# A nanobody against a TetR-type protein from Actinomycetes

The target, an HTH TetR-type domain-containing protein from Actinomycetes: MTDRLPHTLRSDARDNRERILDAARAVFAAEGLTVPMREIARRAGVGPATLYRRYPTKEMLVTEAFTDQMRACQSIVDEGLADPDPWHGFCLVIEKICELHARDRGFTAAFMSTFPHAMDFAAIRAYSLTSVAELARRAKDAGRLRPDFVLDDLILMLMANSGIHASSPAARVAASRRFAALTLQAFHTSPASSPLPPAPRLVPGVSTHRRNPTGETDG

The starting nanobody: QVQLQESGGGLVQAGGSLRLSCAASERLPRNSVVGWFRQGPGKEREFAAAILWHAGITYYADSVKGRFTISRDNDKNTVYLQMNSLKPDDTAVYYCAAGDLFRVRITSLNPEEAYWGQGTQVTVSS

In silico complex, binder last:
């Protein structure tokens, strides 16, 4: 390697931001959100002071690391809500959400996580979940989504989707698309459908705490 | 361009109640968060309460939890802060602010990313 490589390729402030965020996403996907900030700095190839100067708290780092994925989720859900066909809108959301998670596997881990100071992330998650609940209600009212569908089934689907492994990123996305199609067939209303076992509680942040106005259930 | 107008401030005895209103000049986007912030004499501005415009989910600072209630009326494009059991320490200028949930921090609304009202004075006498 020669010394004539431009300095901007190694130490640009934009490069440090991207290195930090890339390392954070990889660490959060592999090891969870409890990994110390200094270890994230080490893996990003930056000093701890550099990391803390830009992201004073882990909550800020988590929010920034997944901002793009959260905005993509918003766009997908809003597109589904705008669809005049409730079933098509619901299917579109499921398909695109599965693909998003297949492309960014660390995002699923962050979406499922809870920690006491992630208020902003929890609020964005709640926006997304209440929006999908509305899509599901519309699809049920249209007679197209099985009436026993609950949001815990969405969470179960995302957890299963994150377990897909393939030889390449393109193959993983292709497998995820097929998985989404199979799952949507299972979600479709059918007179021949058998009752499901009771739904486990999988929606993030759920506990035996008192209900807030959001209508969160113990389901 | 969204403009926010606070009203309902004034002088009240300790233990009393006030209701603040924040009217938006334009219909707020579905993904909006609206918050109340306050700045007491010689203090920095601090978060009091926030509400998600779409979902109606509410957030409170520990210092006001149980005493203050934030609510919204989508038809009137207005957010309210009901303040009960007021204390002298609640004396402050109260600011309404709104921002995009996906661009702001709920507890600060990133002042440069949000629309702010002019503020309304609340004074709690002992």
């Amino acid at each position: 390697m020669t010394d004539r490589l431009p300095h901007t390729l190694r130490s640009d402030a934009r490069d440090n931001r991207e290195r930090i965020l890339d390392a954070a996403r990889a660490v959060f996907a592999a090891e969870g959100l409890t990994v110390p900030m200094r270890e994230i700095a080490r893996r990003a190839g930056v000093g701890p002071a550099t990391l803390y100067r830009r992201y004073p708290t882990k909550e800020m780092l988590v929010t920034e690391a997944f901002t793009d994925q959260m905005r993509a989720c918003q766009s997908i859900v809003d597109e589904g809500l705008a669809d005049p066909d409730p079933w098509h809108g619901f299917c579109l959301v499921i398909e695109k959400i599965c693909e998003l998670h297949a492309r960014d596997r660390g995002f699923t881990a962050a979406f499922m996580s809870t920690f006491p100071h992630a208020m902003d992330f929890a609020a964005i998650r709640a926006y997304s979940l209440t929006s999908v609940a509305e899509l599901a209600r519309r699809a049920k009212d249209a007679g197209r989504l099985r009436p026993d569908f609950v949001l815990d089934d969405l969470i179960l689907m995302l957890m299963a989707n994150s377990g897909i492994h393939a030889s390449s990123p393109a193959a993983r996305v292709a497998a995820s698309r097929r998985f989404a199609a199979l799952t949507l067939q299972a979600f479709h209303t059918s007179p021949a459908s058998s009752p499901l076992p009771p739904a486990p509680r999988l929606v993030p942040g759920v506990s035996t705490h008192r209900r807030n106005p959001t209508g969160e259930t113990d389901g | 361009q969204v403009q926010l107008q606070e009203s309902g401030g004034g002088l009240v005895q300790a233990g009393g109640s006030l209701r603040l209103s924040c009217a938006a000049s334009e219909r707020l986007p579905r993904n909006s968060v609206v918050g109340w912030f306050r700045q007491g004499p010689g203090k920095e501005r601090e978060f009091a309460a926030a509400i998600l415009w779409h979902a109606g989910i509410t957030y409170y600072a520990d210092s006001v939890k149980g005493r203050f209630t934030i609510s919204r009326d989508n038809d009137k494009n207005t957010v309210y802060l009901q303040m009960n059991s007021l204390k002298p320490d609640d004396t402050a200028v109260y600011y309404c602010a709104a921002g995009d949930l996906f661009r702001v921090r709920i507890t600060s609304l990133n002042p440069e990313e949000a629309y702010w009202g002019q503020g309304t004075q609340v004074t709690v006498s002992s």

The site was largely helical. In the starting model, the nanobody's CDR3 lay against the target's Met70, Arg71 and Gln74 and the stretch from Met119 to Tyr127. CDR1 also reached Tyr127, while CDR2 met Met119, Ala123 and the loop residue Thr214.

All structures and binding outcomes here are computed predictions, with no affinity measurements behind them. Every substitution was made in the nanobody, which is numbered sequentially along its chain, and the starting design served as the first running best.

## Round 1: Asn31→Ser + Phe102→Leu + Ile106→Gln

Asn31 in CDR1 touched the target's Tyr127. In CDR3, Phe102 lay among the target's Met70, Arg71, Gln74, Ile124 and Tyr127, with a backbone hydrogen bond to Arg71, and Ile106 rested on Met119. The variant was predicted to bind far more loosely than the running best and was dropped.

In the shifted complex, Ser31 still met Tyr127, but Leu102 kept only Met70 and Arg71. Gln106 retained a backbone hydrogen bond to the target's Asp120 while losing Met119. New polar contacts elsewhere apparently could not repay the lost packing, though no single substitution could be blamed.

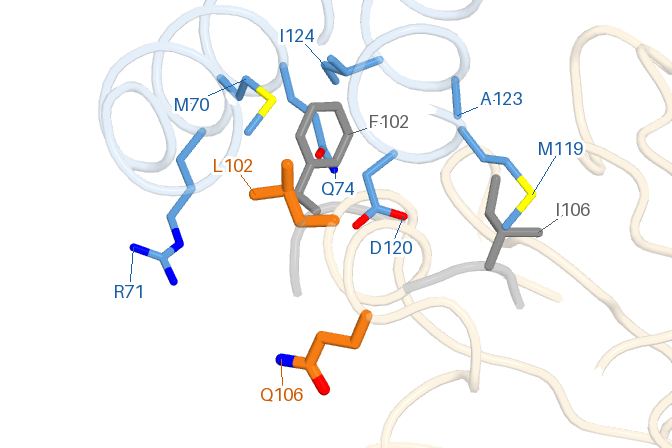
Phe102→Leu and Ile106→Gln near the target's Met70, Arg71, Met119 and Asp120, with old side chains gray, new ones orange and target residues blue. Here and below, any dashes link polar atoms that lie close in one sampled model; the text counts only contacts that most of the models share.

## Round 2: Gly56→Trp

Gly56 in CDR2 had no lasting contact with the target. Tryptophan there was expected to weaken the complex, and glycine stayed.

Trp56 found no steady partner either, and the nanobody sat differently. The contacts did not explain the loss; the loop may need backbone angles that glycine adopts most easily.

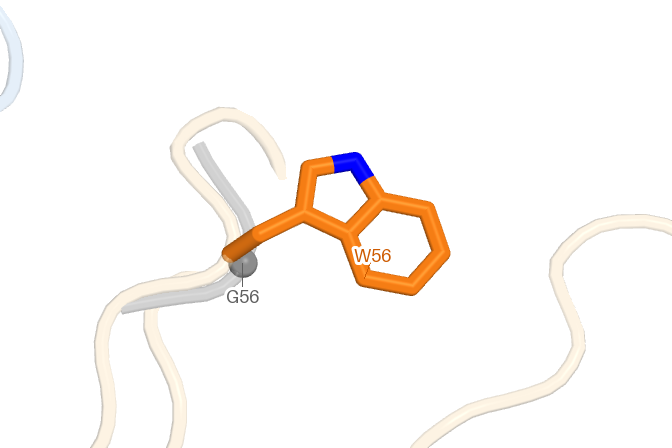
Gly56→Trp, with no target residue close enough to be drawn.

## Round 3: Ile57→Arg + Leu101→Tyr + Arg103→Ile

Ile57 touched the target's Thr214, and Leu101 covered its Ala123, Ile124 and Tyr127. Arg103 lay against the target's Arg71, a like charge. For this variant, predicted binding deteriorated sharply, and it was discarded.

No reliable bound arrangement emerged, so there were no new contacts to read. Tyrosine may have crowded position 101, but either accompanying substitution could have been responsible.

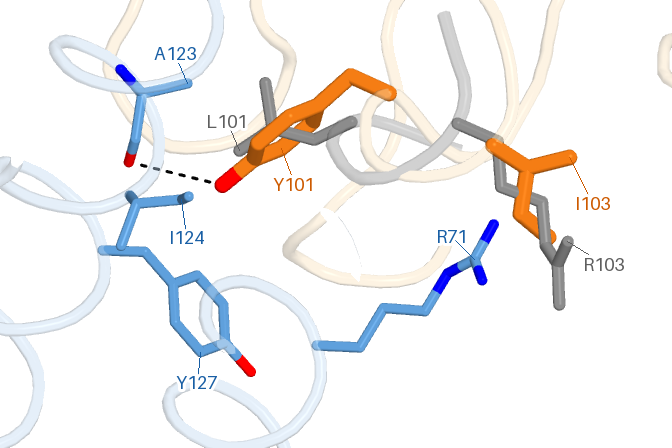
Leu101→Tyr and Arg103→Ile beside the target's Arg71, Ala123, Ile124 and Tyr127.

## Round 4: Leu101→Ile

This round changed only Leu101, the CDR3 residue covering the target's Ala123, Ile124 and Tyr127. Isoleucine tended to improve binding in the prediction, and the variant became the running best.

Ile101 kept the same partners, but the nanobody settled differently. Its Arg105 gained a salt bridge to the target's Glu64 and contact with Thr63, while its Phe47 met Met119 as Ile106 left that residue. Isoleucine branches closer to the backbone than leucine, which plausibly reseated CDR3 while preserving its hydrophobic fit.

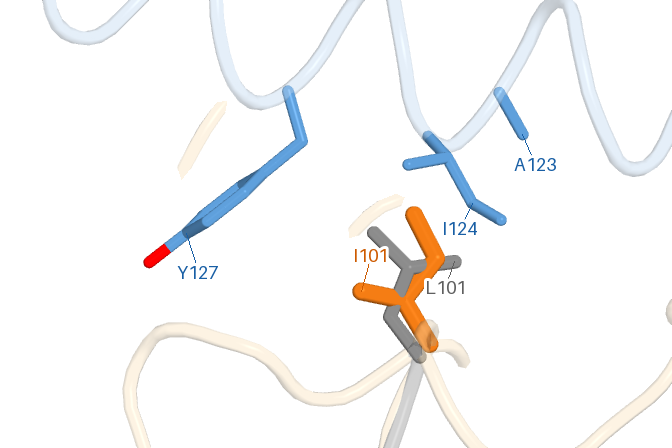
Leu101→Ile against the target's Ala123, Ile124 and Tyr127.

## Round 5: Tyr59→Thr

Tyr59 in CDR2 spanned the target's Met119 and Ala123. With threonine in its place, the hold on the target was expected to weaken greatly, so tyrosine was retained.

Thr59 reached only Met119. The nanobody moved, and its Arg105 lost both Thr63 and a hydrogen bond to Thr67 on the target. The broad ring had probably served as a prop whose removal was felt across the interface.

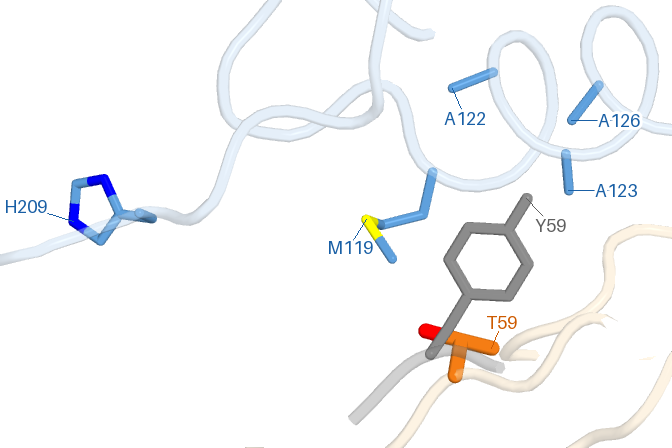
Tyr59→Thr near the target's Met119, Ala122, Ala123 and Ala126.

## Round 6: Ala55→Gln + Ile57→Met + Ile101→His

In the running best, Ala55 touched the target's Thr130, Ile57 grazed Ala126 and Thr130, and Ile101 covered Ala123, Ile124 and Tyr127. The substitutions left the nanobody a much weaker predicted binder and were not kept.

The complex could not be modelled with confidence. As in round 3, a polar ring at position 101 may have suited the hydrophobic patch poorly, but both variants also altered position 57, leaving the cause open.

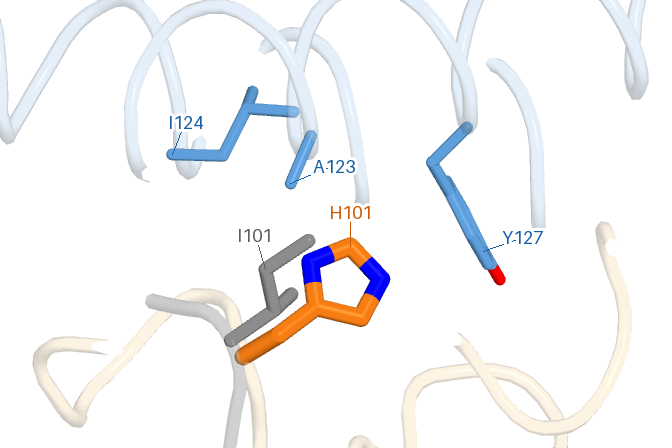
Ile101→His beside the target's Ala123, Ile124 and Tyr127.

## Round 7: Arg105→Ser

Arg105 in CDR3 formed a salt bridge with the target's Glu64, hydrogen-bonded to Thr67 and lay against Thr63 and Asp120. The serine variant was predicted to be far looser than the running best and was set aside.

Ser105 made only a hydrogen bond to Asp120, and the repositioned nanobody lost the contact between its Phe47 and the target's Met119. Serine probably lacked both the reach and the charge for this acidic part of the site.

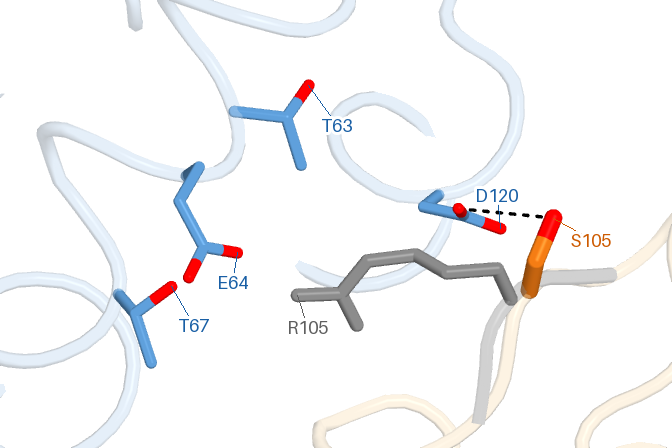
Arg105→Ser among the target's Thr63, Glu64, Thr67 and Asp120.

## Round 8: Ile101→Pro

Ile101 sat on the target's Ala123, Ile124 and Tyr127. Proline was expected to weaken the complex, and isoleucine remained.

Pro101 touched only Ile124, and neighboring Phe102 lost the target's Tyr127 and its backbone hydrogen bond to Arg71. Despite some new packing elsewhere, the compact ring probably covered too little surface and constrained the loop unfavorably.

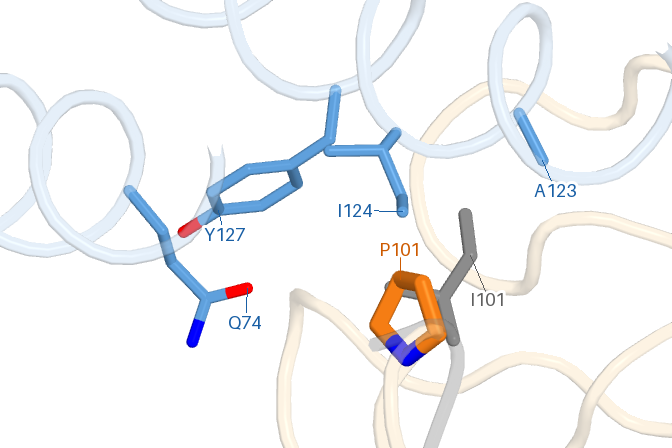
Ile101→Pro near the target's Gln74, Ala123, Ile124 and Tyr127.

## Round 9: Gly56→Arg + Phe102→Ser + Arg105→Gln

Gly56 had no steady partner, Phe102 bridged the target's Met70–Gln74 and Ile124–Tyr127 stretches, and Arg105 engaged its Thr63, Glu64, Thr67 and Asp120. Modelled binding deteriorated greatly for this variant, which was dropped.

The nanobody shifted, with Arg56 still unengaged. Ser102 met only Gln74, to which it hydrogen-bonded, and Gln105 only Asp120. Aromatic packing and a salt bridge had disappeared together, so their costs could not be separated.

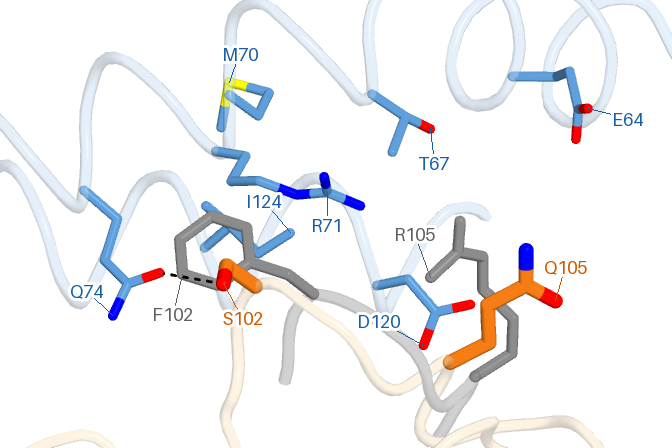
Phe102→Ser and Arg105→Gln near the target's Glu64, Met70, Arg71, Gln74 and Asp120.

## Round 10: Arg105→Leu

Here Arg105, the partner of the target's Thr63, Glu64, Thr67 and Asp120, gave way to a hydrophobic residue. The prediction pointed to much poorer binding, and arginine was kept.

Leu105 merely leaned on Asp120. Taken with serine and glutamine, this suggested that neither bulk nor neutral polarity could replace a long, positively charged side chain.

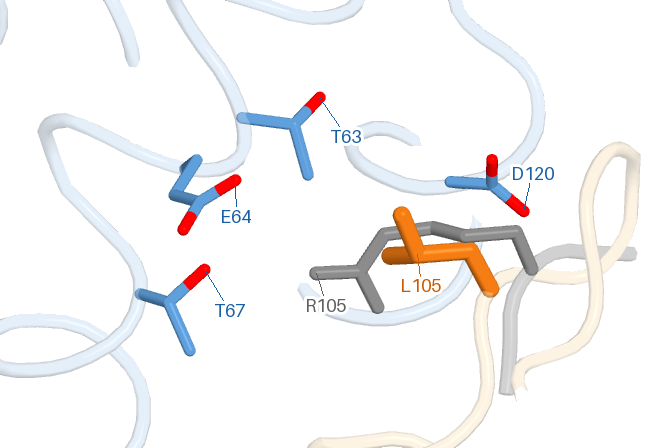
Arg105→Leu among the target's Thr63, Glu64, Thr67 and Asp120.

## Round 11: Gly56→Asn + Thr58→Val + Phe102→Met

Neither Gly56 nor Thr58 had steady target contacts, whereas Phe102 lay among the target's Met70, Arg71, Gln74, Ile124 and Tyr127. With these substitutions, the association was expected to weaken markedly, and the running best stood.

Asn56 remained free, and Val58 only brushed the target's Arg210. Met102 kept Met70, Arg71 and Ile124 but lost Gln74, Tyr127 and the backbone bond. As the nanobody moved, its Arg105 traded the Glu64 salt bridge for one with Asp120. A flexible chain may have filled the space less well than a flat ring, although losing Gly56 could also have mattered.

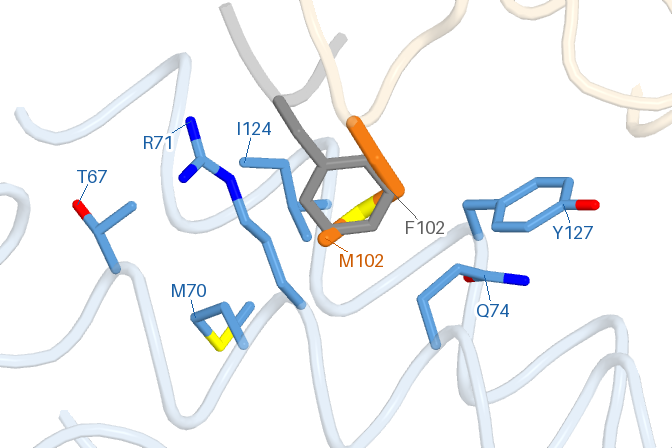
Phe102→Met among the target's Met70, Arg71, Gln74, Ile124 and Tyr127.

## Round 12: Leu52→Ile

Leu52 in CDR2 rested against the target's Tyr127 in the running best. Isoleucine left the nanobody a weaker predicted binder and was not adopted.

Ile52 kept Tyr127 and added Ala123, so the contacts offered no explanation. The exchange that had helped at position 101 did not transfer, perhaps because this backbone tolerated the branching less well.

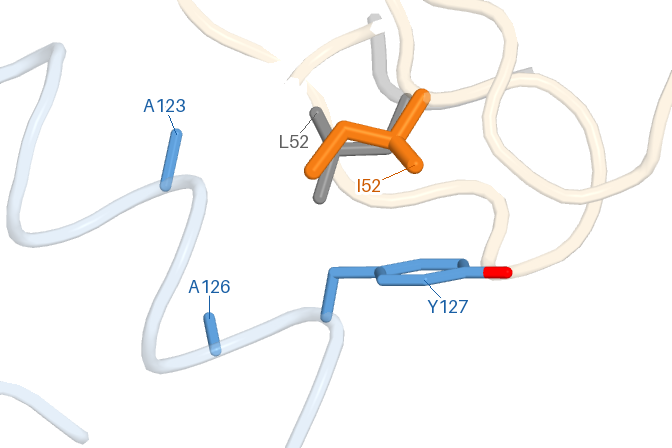
Leu52→Ile beside the target's Ala123, Ala126 and Tyr127.

## Round 13: His54→Phe + Ala55→Asn + Arg103→Lys

His54 in CDR2 had no steady partner, Ala55 touched the target's Thr130, and Arg103 only skimmed its Arg71. The variant was predicted to bind more tightly and became the running best, with all its substitutions carried forward.

Phe54 lay across the target's Ala126, Tyr127 and Thr130, while Asn55 grazed Ala126 and Lys103 grazed Arg71. In the adjusted complex, the nanobody's Arg30 gained Tyr127 and Ile106 regained Met119; Phe47 left Met119, and Tyr59 and Ile101 left Ala123. The new aromatic packing was a plausible source of the gain, but this round did not isolate it.

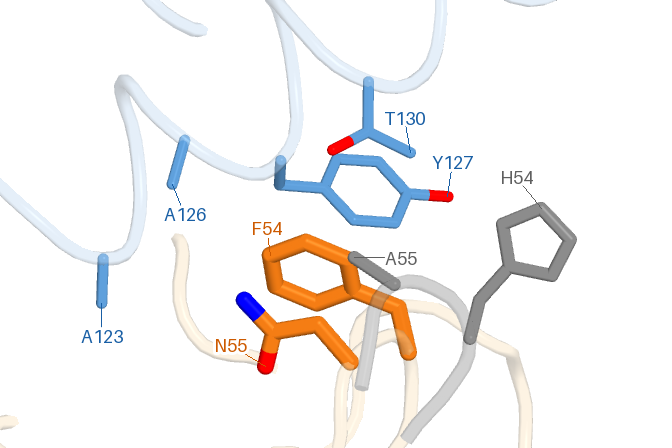
His54→Phe and Ala55→Asn near the target's Ala123, Ala126, Tyr127 and Thr130.

## Round 14: Phe54→Leu

Phe54 covered the target's Ala126, Tyr127 and Thr130. Leucine was expected to weaken the complex, so phenylalanine stayed.

Leu54 kept Tyr127 and Thr130 but lost Ala126. The nanobody shifted and gained hydrogen bonds, from its Arg30 to the target's Tyr127 and Ser131 and from its Asn55 to Thr130. These apparently did not offset the smaller hydrophobic face, supporting a role for the phenyl ring itself.

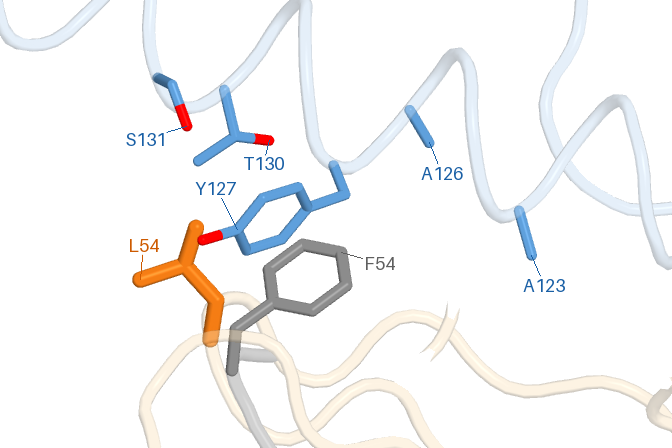
Phe54→Leu against the target's Ala126, Tyr127, Thr130 and Ser131.

## Round 15: Phe54→Arg + Ile57→Val + Thr58→Asp

Phe54 lay on the target's Ala126, Tyr127 and Thr130, Ile57 had no steady partner, and Thr58 brushed its Thr214. For this variant, predicted binding fell steeply, and the running best was unchanged.

Arg54 met Tyr127 and Thr130 and hydrogen-bonded to Ser131, but missed Ala126. Val57 stayed free, and Asp58 just reached the target's Arg210. In the altered arrangement, the nanobody's Tyr59 and Ile101 regained Ala123, while Arg30 and Ile101 lost Tyr127. Poorer coverage of that tyrosine was a likely cost, though it could not be assigned to one substitution.

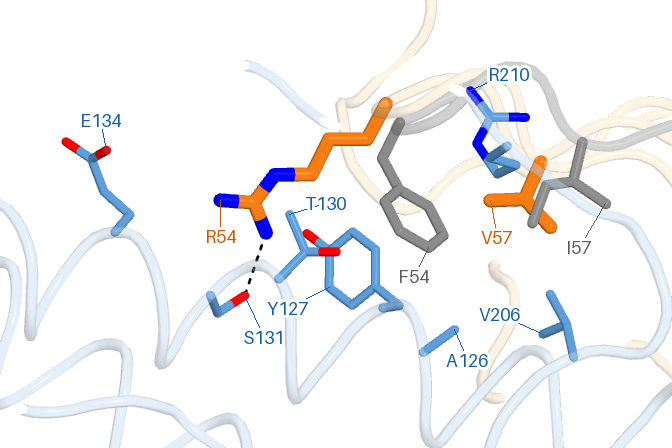
Phe54→Arg and Ile57→Val near the target's Ala126, Tyr127, Thr130, Ser131 and Arg210.

## The final design and what the target wants

The best design overall came from round 13 and carried His54→Phe + Ala55→Asn + Leu101→Ile + Arg103→Lys. Its interface was modelled with confidence, and it was predicted to bind far better than the starting nanobody.

Its sequence: QVQLQESGGGLVQAGGSLRLSCAASERLPRNSVVGWFRQGPGKEREFAAAILWFNGITYYADSVKGRFTISRDNDKNTVYLQMNSLKPDDTAVYYCAAGDIFKVRITSLNPEEAYWGQGTQVTVSS

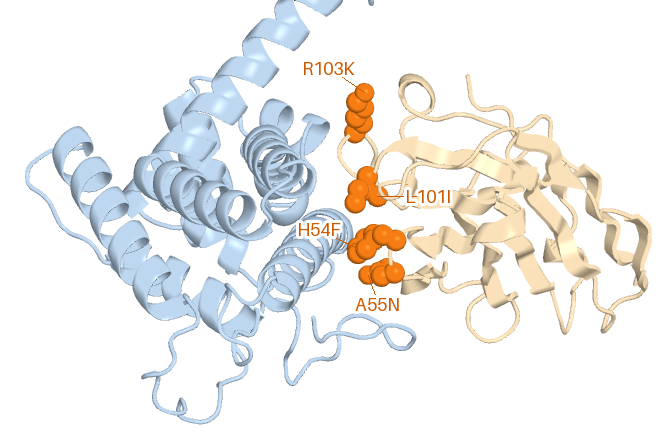
The final complex, with the target pale blue, the nanobody pale orange and side chains that differ from the start shown as orange spheres.

The predictions favored hydrophobic coverage around the target's Tyr127: isoleucine at nanobody position 101 against Ile124 and Tyr127, and phenylalanine at 54 across Ala126, Tyr127 and Thr130. Phe102 bridged from this patch to Met70, Arg71 and Gln74, and every variant lacking it fared much worse, though always with other substitutions present. Tyr59 and Ile106 covered the target's Met119, with direct evidence for keeping the tyrosine. At the acidic edge, the predictions favored a long, positive side chain, Arg105, reaching the target's Glu64 and Asp120.

They argued against shrinking the rings at nanobody positions 54 and 59, neutralizing 105, placing proline at 101 or isoleucine at 52, and replacing Gly56. Polar rings at 101 remained suspect but were never tested alone. In these models, new hydrogen bonds did not make up for lost packing.